# Shaping an antibody Fv against a KTSC domain

The site on this KTSC domain-containing protein from Bacteroides uniformis poses a problem of mixed chemistry. Serines, asparagines and charged groups lie among small hydrophobic patches, so a binder must cover the nonpolar surface while replacing the hydrogen bonds that polar groups would otherwise make with water.

Target sequence: MFNFVHLEYSPCCGTITIYGGDIMKMIAVDSSNVECIGYENGVIEVHFHNGYAYRYPNCTEDLFNKFLASPSKGQFVHNVLKGRGETRIR

Starting Fv: VH: QVQLQQSGSEMARPGASVKLPCKASGDIFTYPVIHWVKQRHGHGPEWIGNIVVASSYTNYAEKFKNKVTLTVDRSSRTVYMHLSRLTSEDSAVYYCTRYSERQGLFYWGQGTSLTVSS VL: DILMTQTPLSLPVSLGDQASISCRSSQNLDNLYDGNGLEWYLQRPGQSPKLLIYKISNRYSGVPDRFSGSGSGTDFTLKISRVEAEDLGIYYCFQASATSFTFGGGTKLEIK

Predicted complex (target, then binder):
């Protein structure tokens, strides 16, 4: 079991994140900067390949679908998500 | 290896509709977005739009909003592009493909050659 | 929509020549994320486009070093230092934004 504990090597894809008592499913994406993304209760969570992770509040499910469809996840974060009062969580 | 499989040729008459398949050979949910590209003979490629496989959310280039509808059948791992009110301008090769910032457009389908003629 | 304008439309060369292809965007493509939306493709007859250069200047795996990309803002250039027969075909510049893709109109590299 220690081989799969999230110490330094757990994969992002398919990971369940607990947010405010709710389950957020993380979806792997095809991006050079972004590893996976998720949505729950108005919050988008983004995990980057460099190990950092952020939560962006005040996001709709429609906005999350636009993010999933975006050709450039890095540009979307920078141009659309940044500035919403985000919190770095890792 | 071909990761996205398309039909080779399709024929249609003006005014008809056609439905072009794009089938993933692996787990389509690993790459949640499928893009479509049109290329008329002697012309450059044009991006048509994309579909988010998990939610069926679609985006279209403005030129194609009233021509194209993208759908997905998750059980068969197939995305469909529906073309309506066909004209000779719709005669082209249609590609489905994936995109990443590290590889650009990759895993191109082999392309479907659509011919619209009387 | 971001328009991508290529020049020239046709570029006749002799083998061994240097070739230069220009691409201009209707909007500034600079961003804090290293311009990762500007790419170059080569298309041979009967094939889908193949990636040559991504993020303005990075050669894709297996692309010979005679290909180089450069530029910023609205102006981008692909150079081929010594044209070989396998380089003949149609070159496209391409942009990927947060919302869309756009191809240039193409430049045909052909023998004089």
């Amino acid at each position: 079991m220690f081989n799969f504990v999230h110490l330094e090597y757990s994969p992002c894809c398919g990971t369940i994140t607990i947010y405010g008592g709710d389950i957020m499913k993380m979806i792997a994406v095809d991006s050079s900067n972004v590893e996976c993304i998720g949505y729950e209760n108005g919050v988008i969570e983004v995990h980057f390949h460099n190990g950092y992770a952020y939560r962006y509040p005040n996001c709709t499910e429609d906005l999350f679908n636009k993010f999933l469809a975006s050709p450039s996840k890095g540009q979307f974060v920078h141009n659309v998500l940044k500035g919403r009062g985000e919190t770095r969580i890792r | 290896q071909v990761q996205l499989q398309q039909s080779g040729s399709e024929m249609a008459r003006p005014g008809a509709s056609v439905k072009l398949p794009c089938k993933a050979s692996g787990d389509i949910f690993t790459y949640p977005v499928i893009h479509w590209v049109k290329q008329r003979h002697g012309h450059g490629p044009e991006w048509i739009g994309n579909i988010v496989v998990a939610s069926s959310y679609t985006n279209y280039a403005e030129k194609f909003k009233n021509k194209v509808t993208l759908t997905v059948d998750r059980s068969s791992r197939t995305v469909y592009m529906h073309l309506s009110r066909l004209t000779s301008e719709d005669s082209a090769v249609y590609y489905c493909t994936r995109y990443s910032e590290r590889q650009g457009l990759f895993y191109w389908g082999q392309g479907t050659s659509l011919t619209v003629s009387s | 929509d971001i328009l991508m304008t290529q020049t020239p439309l046709s570029l006749p060369v002799s083998l061994g020549d240097q070739a230069s292809i220009s691409c201009r965007s209707s909007q500034n493509l600079d961003n804090l994320y290293d311009g990762n939306g500007l790419e170059w493709y080569l298309q041979r007859p009967g094939q889908s486009p193949k990636l040559l250069i991504y993020k303005i200047s990075n050669r894709y795996s297996g692309v010979p070093d005679r290909f180089s990309g450069s530029g910023s803002g609205t102006d981008f250039t692909l150079k081929i230092s010594r044209v070989e027969a396998e380089d003949l075909g149609i070159y496209y510049c391409f942009q990927a934004s947060a919302t869309s893709f756009t191809f240039g109109g193409g430049t045909k590299l052909e023998i004089k």

Numbering runs sequentially along each chain and follows no antibody scheme. All structures and effects on binding here came from a structure prediction model, so they are presumably reasonable guesses, but none was measured. Each variant was built on the working design, the best one so far, and compared with it.

## Heavy S55D

Heavy Ser55, in CDR-H2, hydrogen-bonded to Asn65 on a target helix. The swap to aspartate was predicted to be severely damaging. The model could no longer place the Fv with confidence, leaving no contacts to interpret. A carboxylate cannot donate a hydrogen bond as a hydroxyl can, and the target's nearby Glu61 may have repelled it.

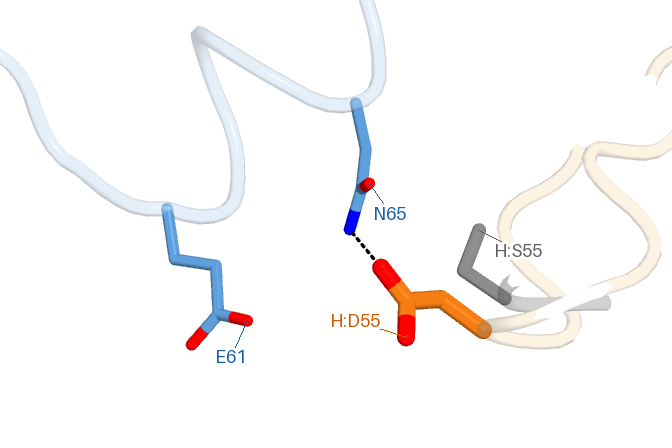
Heavy S55D beside target Glu61 and Asn65, with the old side chain gray, the new one orange and target residues blue. Only one of the repeated predictions is pictured each time, with dashes for its possible hydrogen bonds; some don't hold up in repeat predictions, and the text doesn't count them.

## Heavy Y57V

Two positions along, heavy Tyr57 lay against target Asn65 and Lys66. With valine there, the Fv was predicted to bind worse. Valine reached only Asn65, and heavy Ser55 lost its hydrogen bond. The broad ring probably both covered the helix and steadied its neighbor.

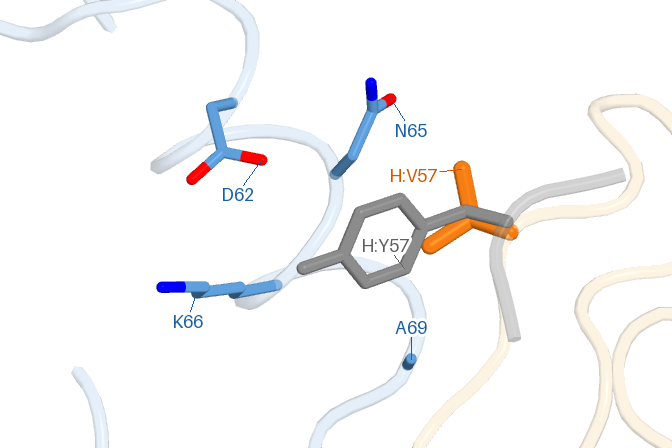
Heavy Y57V with target Asp62, Asn65, Lys66 and Ala69.

## Heavy E101S

In CDR-H3, heavy Glu101 hydrogen-bonded to target Ser32, Ser72 and the backbone of Lys73. Shortening it to serine was expected to hurt. Only bonds to Ser32 remained, suggesting that serine was too short to bridge the two target loops.

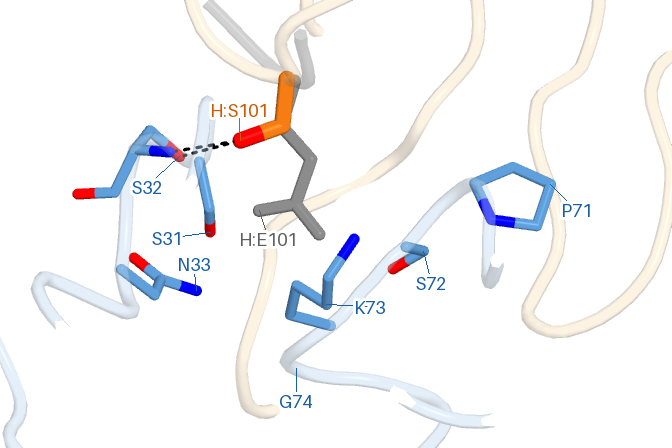
Heavy E101S with target Ser32, Ser72, Lys73 and their neighbors.

## Heavy N59G

Heavy Asn59, in CDR-H2, only grazed target Ala69. Its replacement by glycine was predicted to be tolerated. Glycine made no lasting contact, so the amide had apparently contributed little.

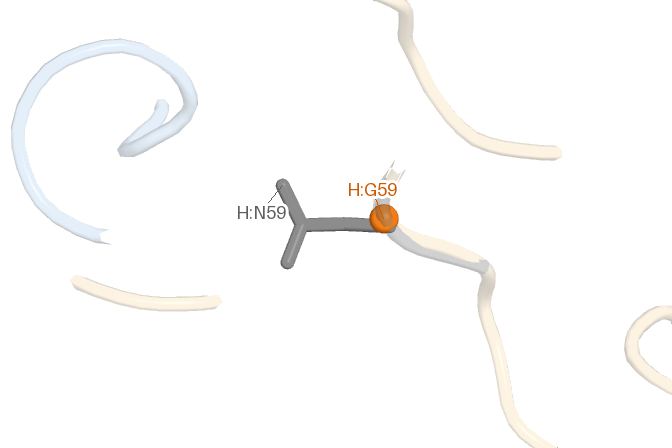
Heavy N59G, with the old binder overlaid on the new pose and no target residue near enough to draw.

## Heavy Y31P

Heavy Tyr31, in CDR-H1, had no stable contact with the target. Proline in its place was expected neither to help nor to hurt. It too stayed clear of the target, although heavy Glu101 gained a hydrogen bond to target Ser31. The aromatic ring seemed dispensable.

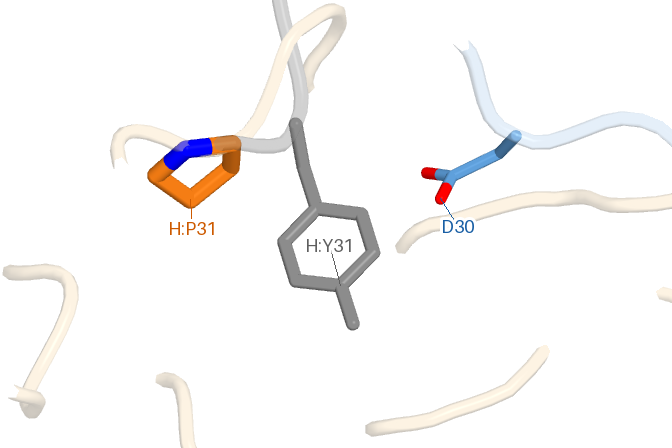
Heavy Y31P near target Asp30.

## Heavy F106W

Heavy Phe106, in CDR-H3, just brushed target Asp30. The tryptophan variant was predicted to bind worse. The indole found no steady partner and the pose shifted: light Tyr33 moved from target Gly74 onto Asn79 and Val80, while heavy Asn50 lost its bond to the Ala69 backbone and heavy Tyr57 left Lys66. The extra bulk may have disturbed how the loops sat.

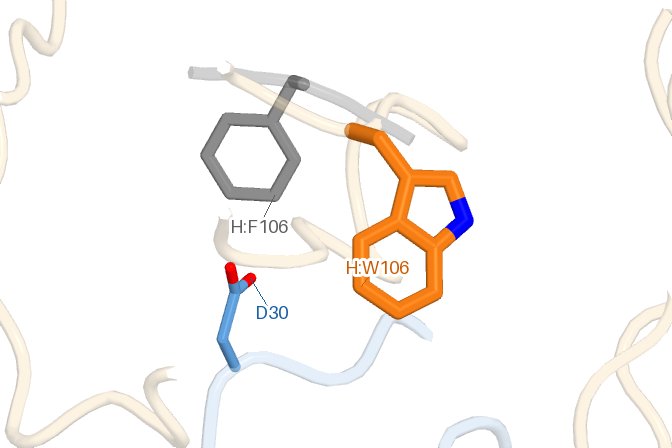
Heavy F106W near target Asp30.

## Heavy Y31K

Heavy Tyr31, still without a target partner, was next changed to lysine. This swap was predicted to be advantageous, and it entered the working design. Lys31 formed a salt bridge with target Asp30. Since proline had made no difference, the gain probably came from adding a flexible positive charge rather than from removing the ring.

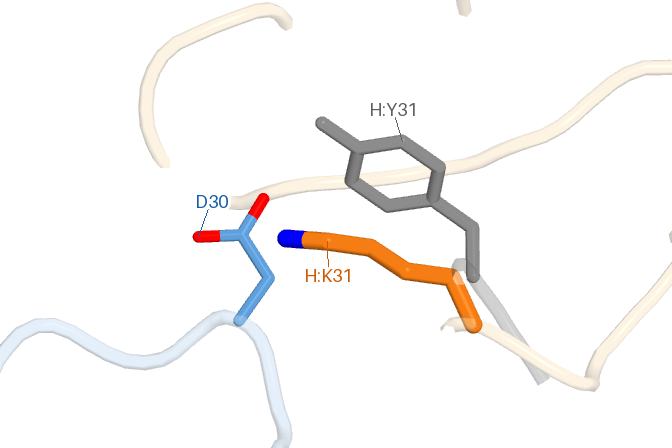
Heavy Y31K with target Asp30.

## Light D34Y and light T99E

Light Asp34, in CDR-L1, hydrogen-bonded to target Ser31 and Ser72 and to the backbones of Asn33, Lys73 and Gly74. Light Thr99, in CDR-L3, scarcely reached Pro71. With tyrosine at 34 and glutamate at 99, the Fv was predicted to bind better, and both swaps were carried forward.

The pose shifted, with Tyr34 resting on target Phe76 and Val80 and Glu99 making no steady contact. Light Asn36 gained packing on Pro71 and heavy Tyr57 on Ala69, while heavy Asn50 lost its bond to the Ala69 backbone. Covering hydrophobic surface may have outweighed the lost hydrogen bonds, but the two swaps came together and neither could be credited alone.

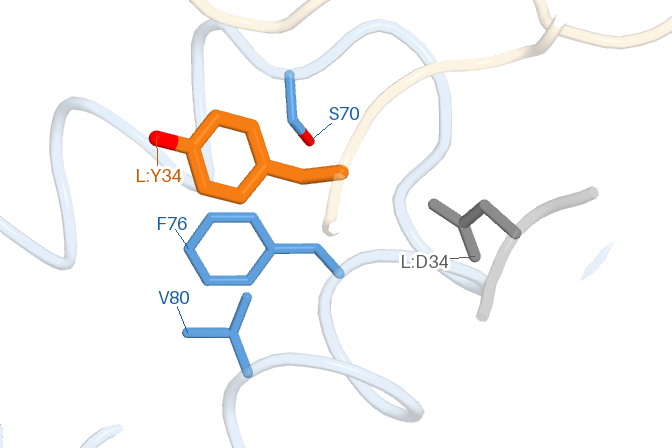
Light D34Y with target Ser70, Phe76 and Val80, the old binder overlaid on the new pose.

## Heavy Y57R

Heavy Tyr57 now covered target Asn65 and Ala69. Arginine here was expected to hurt badly. It kept only the Asn65 contact, and new packing by heavy Ala54 on Ile27 did not compensate. Like valine, arginine lacked an aromatic ring to lay across the helix, and its charge may also have sat poorly near target Lys66.

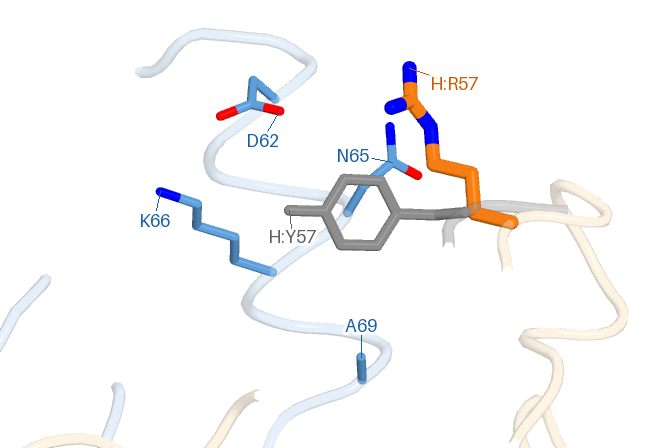
Heavy Y57R with target Asp62, Asn65, Lys66 and Ala69.

## Heavy R98I

At the base of CDR-H3, heavy Arg98 formed a salt bridge with target Asp30. Isoleucine was predicted to be damaging. It made no lasting contact, and heavy Glu101 and Arg102 both let go of Ser32. Although light Glu99 gained a salt bridge to Lys66, the loss suggested again that Asp30 favored a positive partner.

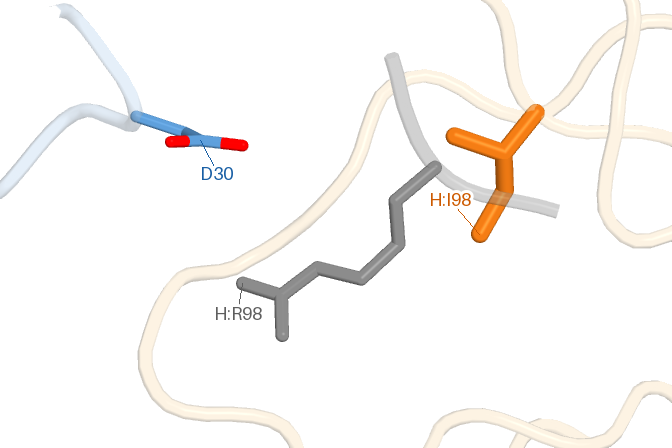
Heavy R98I with target Asp30.

## Heavy Y99N

Heavy Tyr99, in CDR-H3, rested on target Pro71. The asparagine variant was predicted to bind much worse. It only skimmed Pro71 and Asp30, and light Asn36 also came off the proline. Aromatic faces pack well against proline rings, and a small amide was probably a poor substitute.

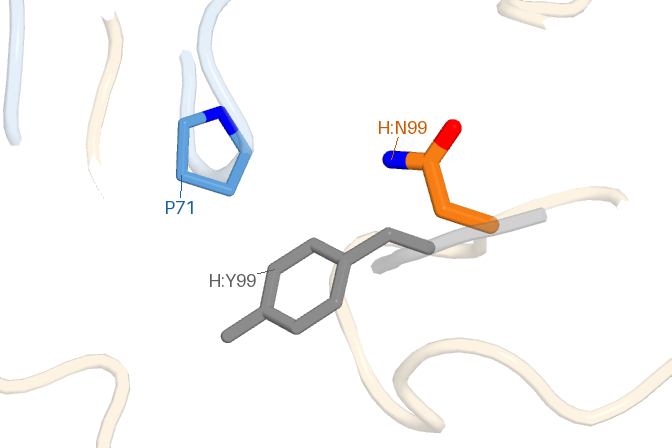
Heavy Y99N with target Pro71.

## Light Y34F

Light Tyr34 sat on target Phe76 and Val80. Removing its hydroxyl to give phenylalanine was predicted to be highly damaging. The pose shifted, putting the ring on Gly74 and His78 and its backbone in a hydrogen bond with Asn33. The salt bridge from heavy Lys31 to Asp30, absent from the working design by then, reappeared. The hydroxyl had shown no hydrogen bond to the target, so the contacts did not explain so large a penalty.

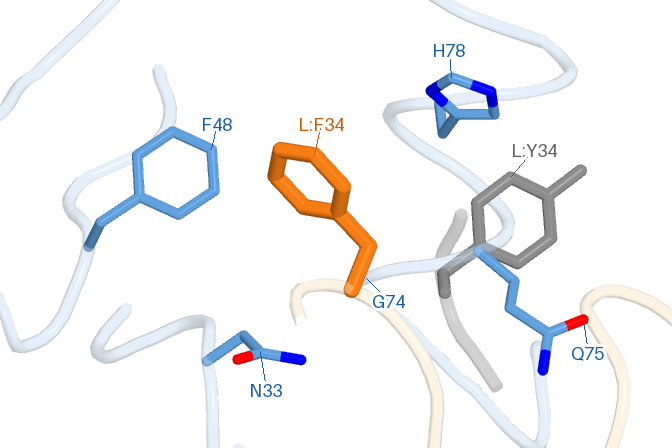
Light Y34F with target Asn33, Gly74, His78 and nearby residues, the old binder overlaid on the new pose.

## Heavy Y99A

Heavy Tyr99, the ring against target Pro71, was then cut back to alanine. A large loss of binding was predicted. Alanine missed Pro71 altogether and only grazed Asp30, and heavy Glu101 lost its bond to Ser32. With polar and nonpolar replacements faring alike, the missing ring was the likely cause.

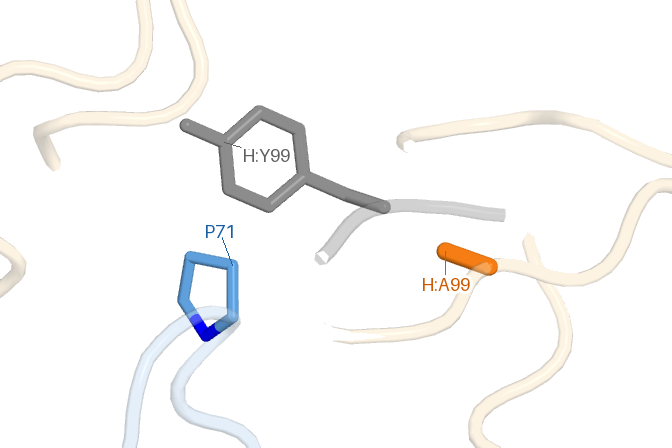
Heavy Y99A with target Pro71.

## Light A98V

Light Ala98, in CDR-L3, touched target Ser70. Valine was predicted to be tolerated, with no clear gain, so alanine stayed. The larger side chain reached Lys66 as well as Ser70. There seemed to be room here, but little reward for filling it.

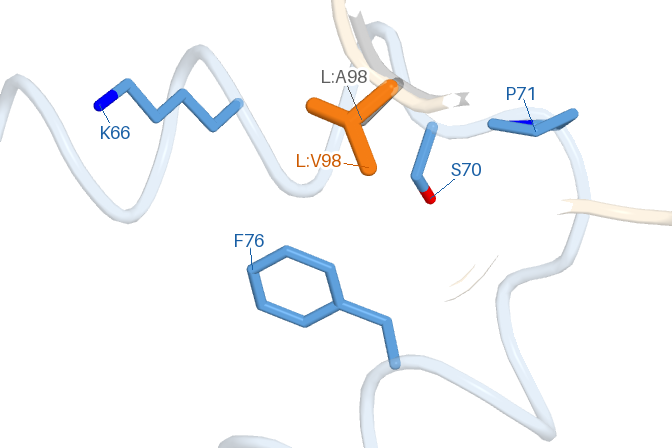
Light A98V with target Lys66, Ser70, Pro71 and Phe76.

## Heavy E101M

Heavy Glu101 was hydrogen-bonded to target Ser32 and Ser72. With methionine, similar in length but nonpolar, the Fv was predicted to bind worse. Methionine lay against Pro71 and Ser72 without either bond. Taken with the serine variant, this suggested that the position needed both reach and a polar tip.

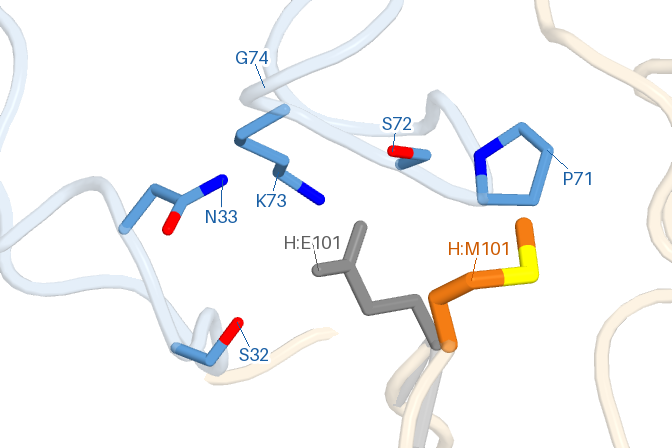
Heavy E101M with target Ser32, Pro71, Ser72 and their neighbors.

## Light G35K

Light Gly35, in CDR-L1, lightly touched target Pro71, Ser72 and Gln75. Lysine left predicted binding about the same and was not kept. It bonded to Gln75 through its backbone, and heavy Glu101 traded Ser32 for Gln75. The new charge itself apparently found no partner.

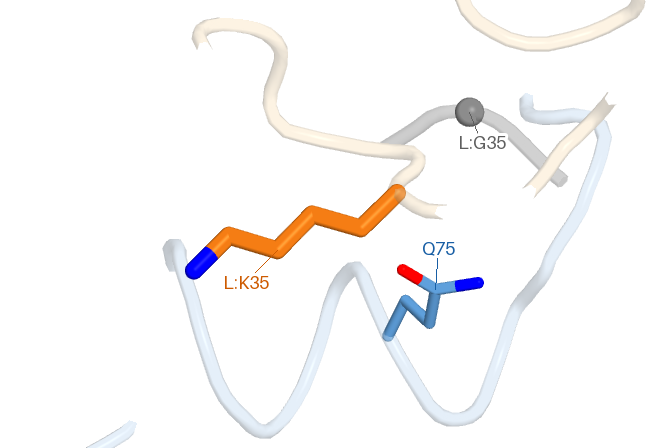
Light G35K with target Gln75, the old binder overlaid on the new pose.

## Light G37L

Light Gly37, further along CDR-L1, made no steady contact. Leucine was expected to help, and it joined the working design. It packed against target Pro71, taking over from light Asn36, while heavy Glu101 gave up its bond to Ser32. The leucine probably filled empty space beside the proline with a better-matched hydrophobic surface.

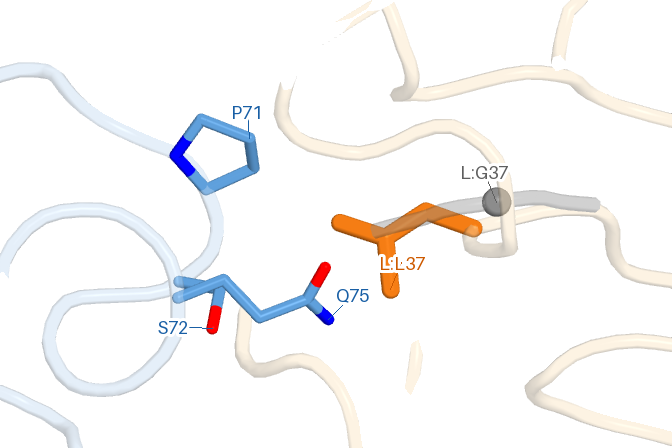
Light G37L with target Pro71, Ser72 and Gln75.

## Heavy E101Y and light Y34E

By now heavy Glu101 hydrogen-bonded to target Ser72 and Gln75, and light Tyr34 spread over Ser70, Pro71, Ser72, Gln75 and Phe76. Exchanging the two residue types was predicted to be damaging. The pose shifted, with heavy Tyr101 on target Asp30, Ser31 and Ser32, and light Glu34 bonding to Ser31 and Ser32 and touching Ser72. Neither took over the other's grip on Gln75, a possible reason for the loss, though the blame could not be divided.

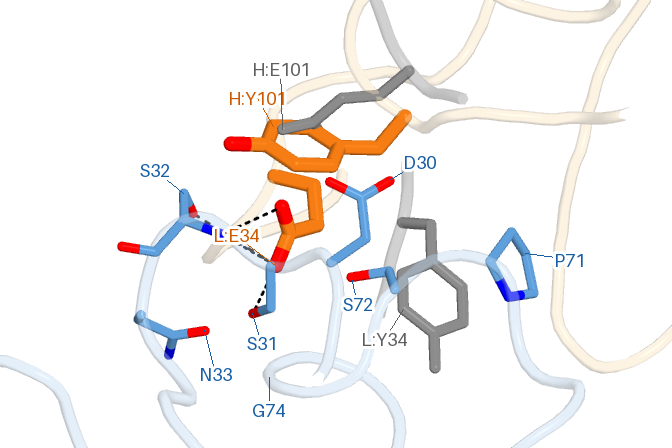
Light Y34E and heavy E101Y with target Asp30, Ser31, Ser32, Ser72 and their neighbors, the old binder overlaid on the new pose.

## The resulting Fv

The best design carried heavy Y31K with light D34Y, G37L and T99E. It was predicted to bind far better than the starting Fv, with a confidently modelled interface.

Final sequence: VH: QVQLQQSGSEMARPGASVKLPCKASGDIFTKPVIHWVKQRHGHGPEWIGNIVVASSYTNYAEKFKNKVTLTVDRSSRTVYMHLSRLTSEDSAVYYCTRYSERQGLFYWGQGTSLTVSS VL: DILMTQTPLSLPVSLGDQASISCRSSQNLDNLYYGNLLEWYLQRPGQSPKLLIYKISNRYSGVPDRFSGSGSGTDFTLKISRVEAEDLGIYYCFQASAESFTFGGGTKLEIK

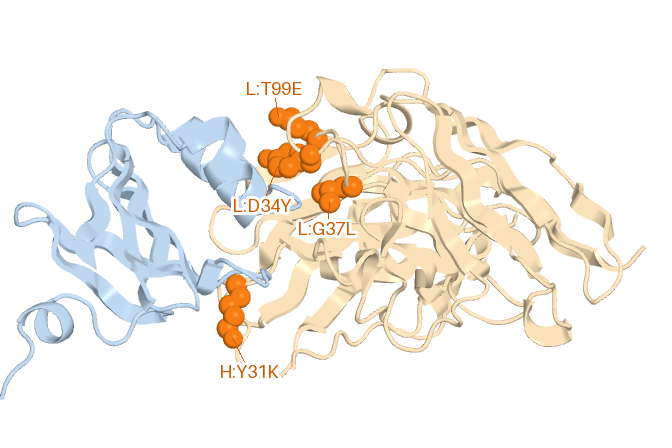
The final complex, with the target pale blue, the binder pale orange and side chains that differ from the start as orange spheres.

## What this target wants

The predictions favored a hydrophobic enclosure around target Pro71, built from aromatic heavy Tyr99, light Leu37, light Phe101 and light Tyr34, with that last ring extending to Phe76. On the helix bearing Asn65 and Ala69, they favored a small neutral hydroxyl at heavy 55 and an aromatic ring at heavy 57.

Target Asp30 called for positive charge. Heavy Arg98 supplied it in the final model, and lysine was preferred at heavy 31 even though its salt bridge did not persist. Heavy 101 needed a long, polar side chain, with glutamate's bond to Ser72 outlasting its bond to Ser32.

The models argued against an acid at heavy 55, valine or arginine at heavy 57, a small residue at heavy 99, tryptophan at heavy 106 and phenylalanine at light 34. Heavy 59, light 35 and light 98 each accepted the swap tried there, without predicted gain.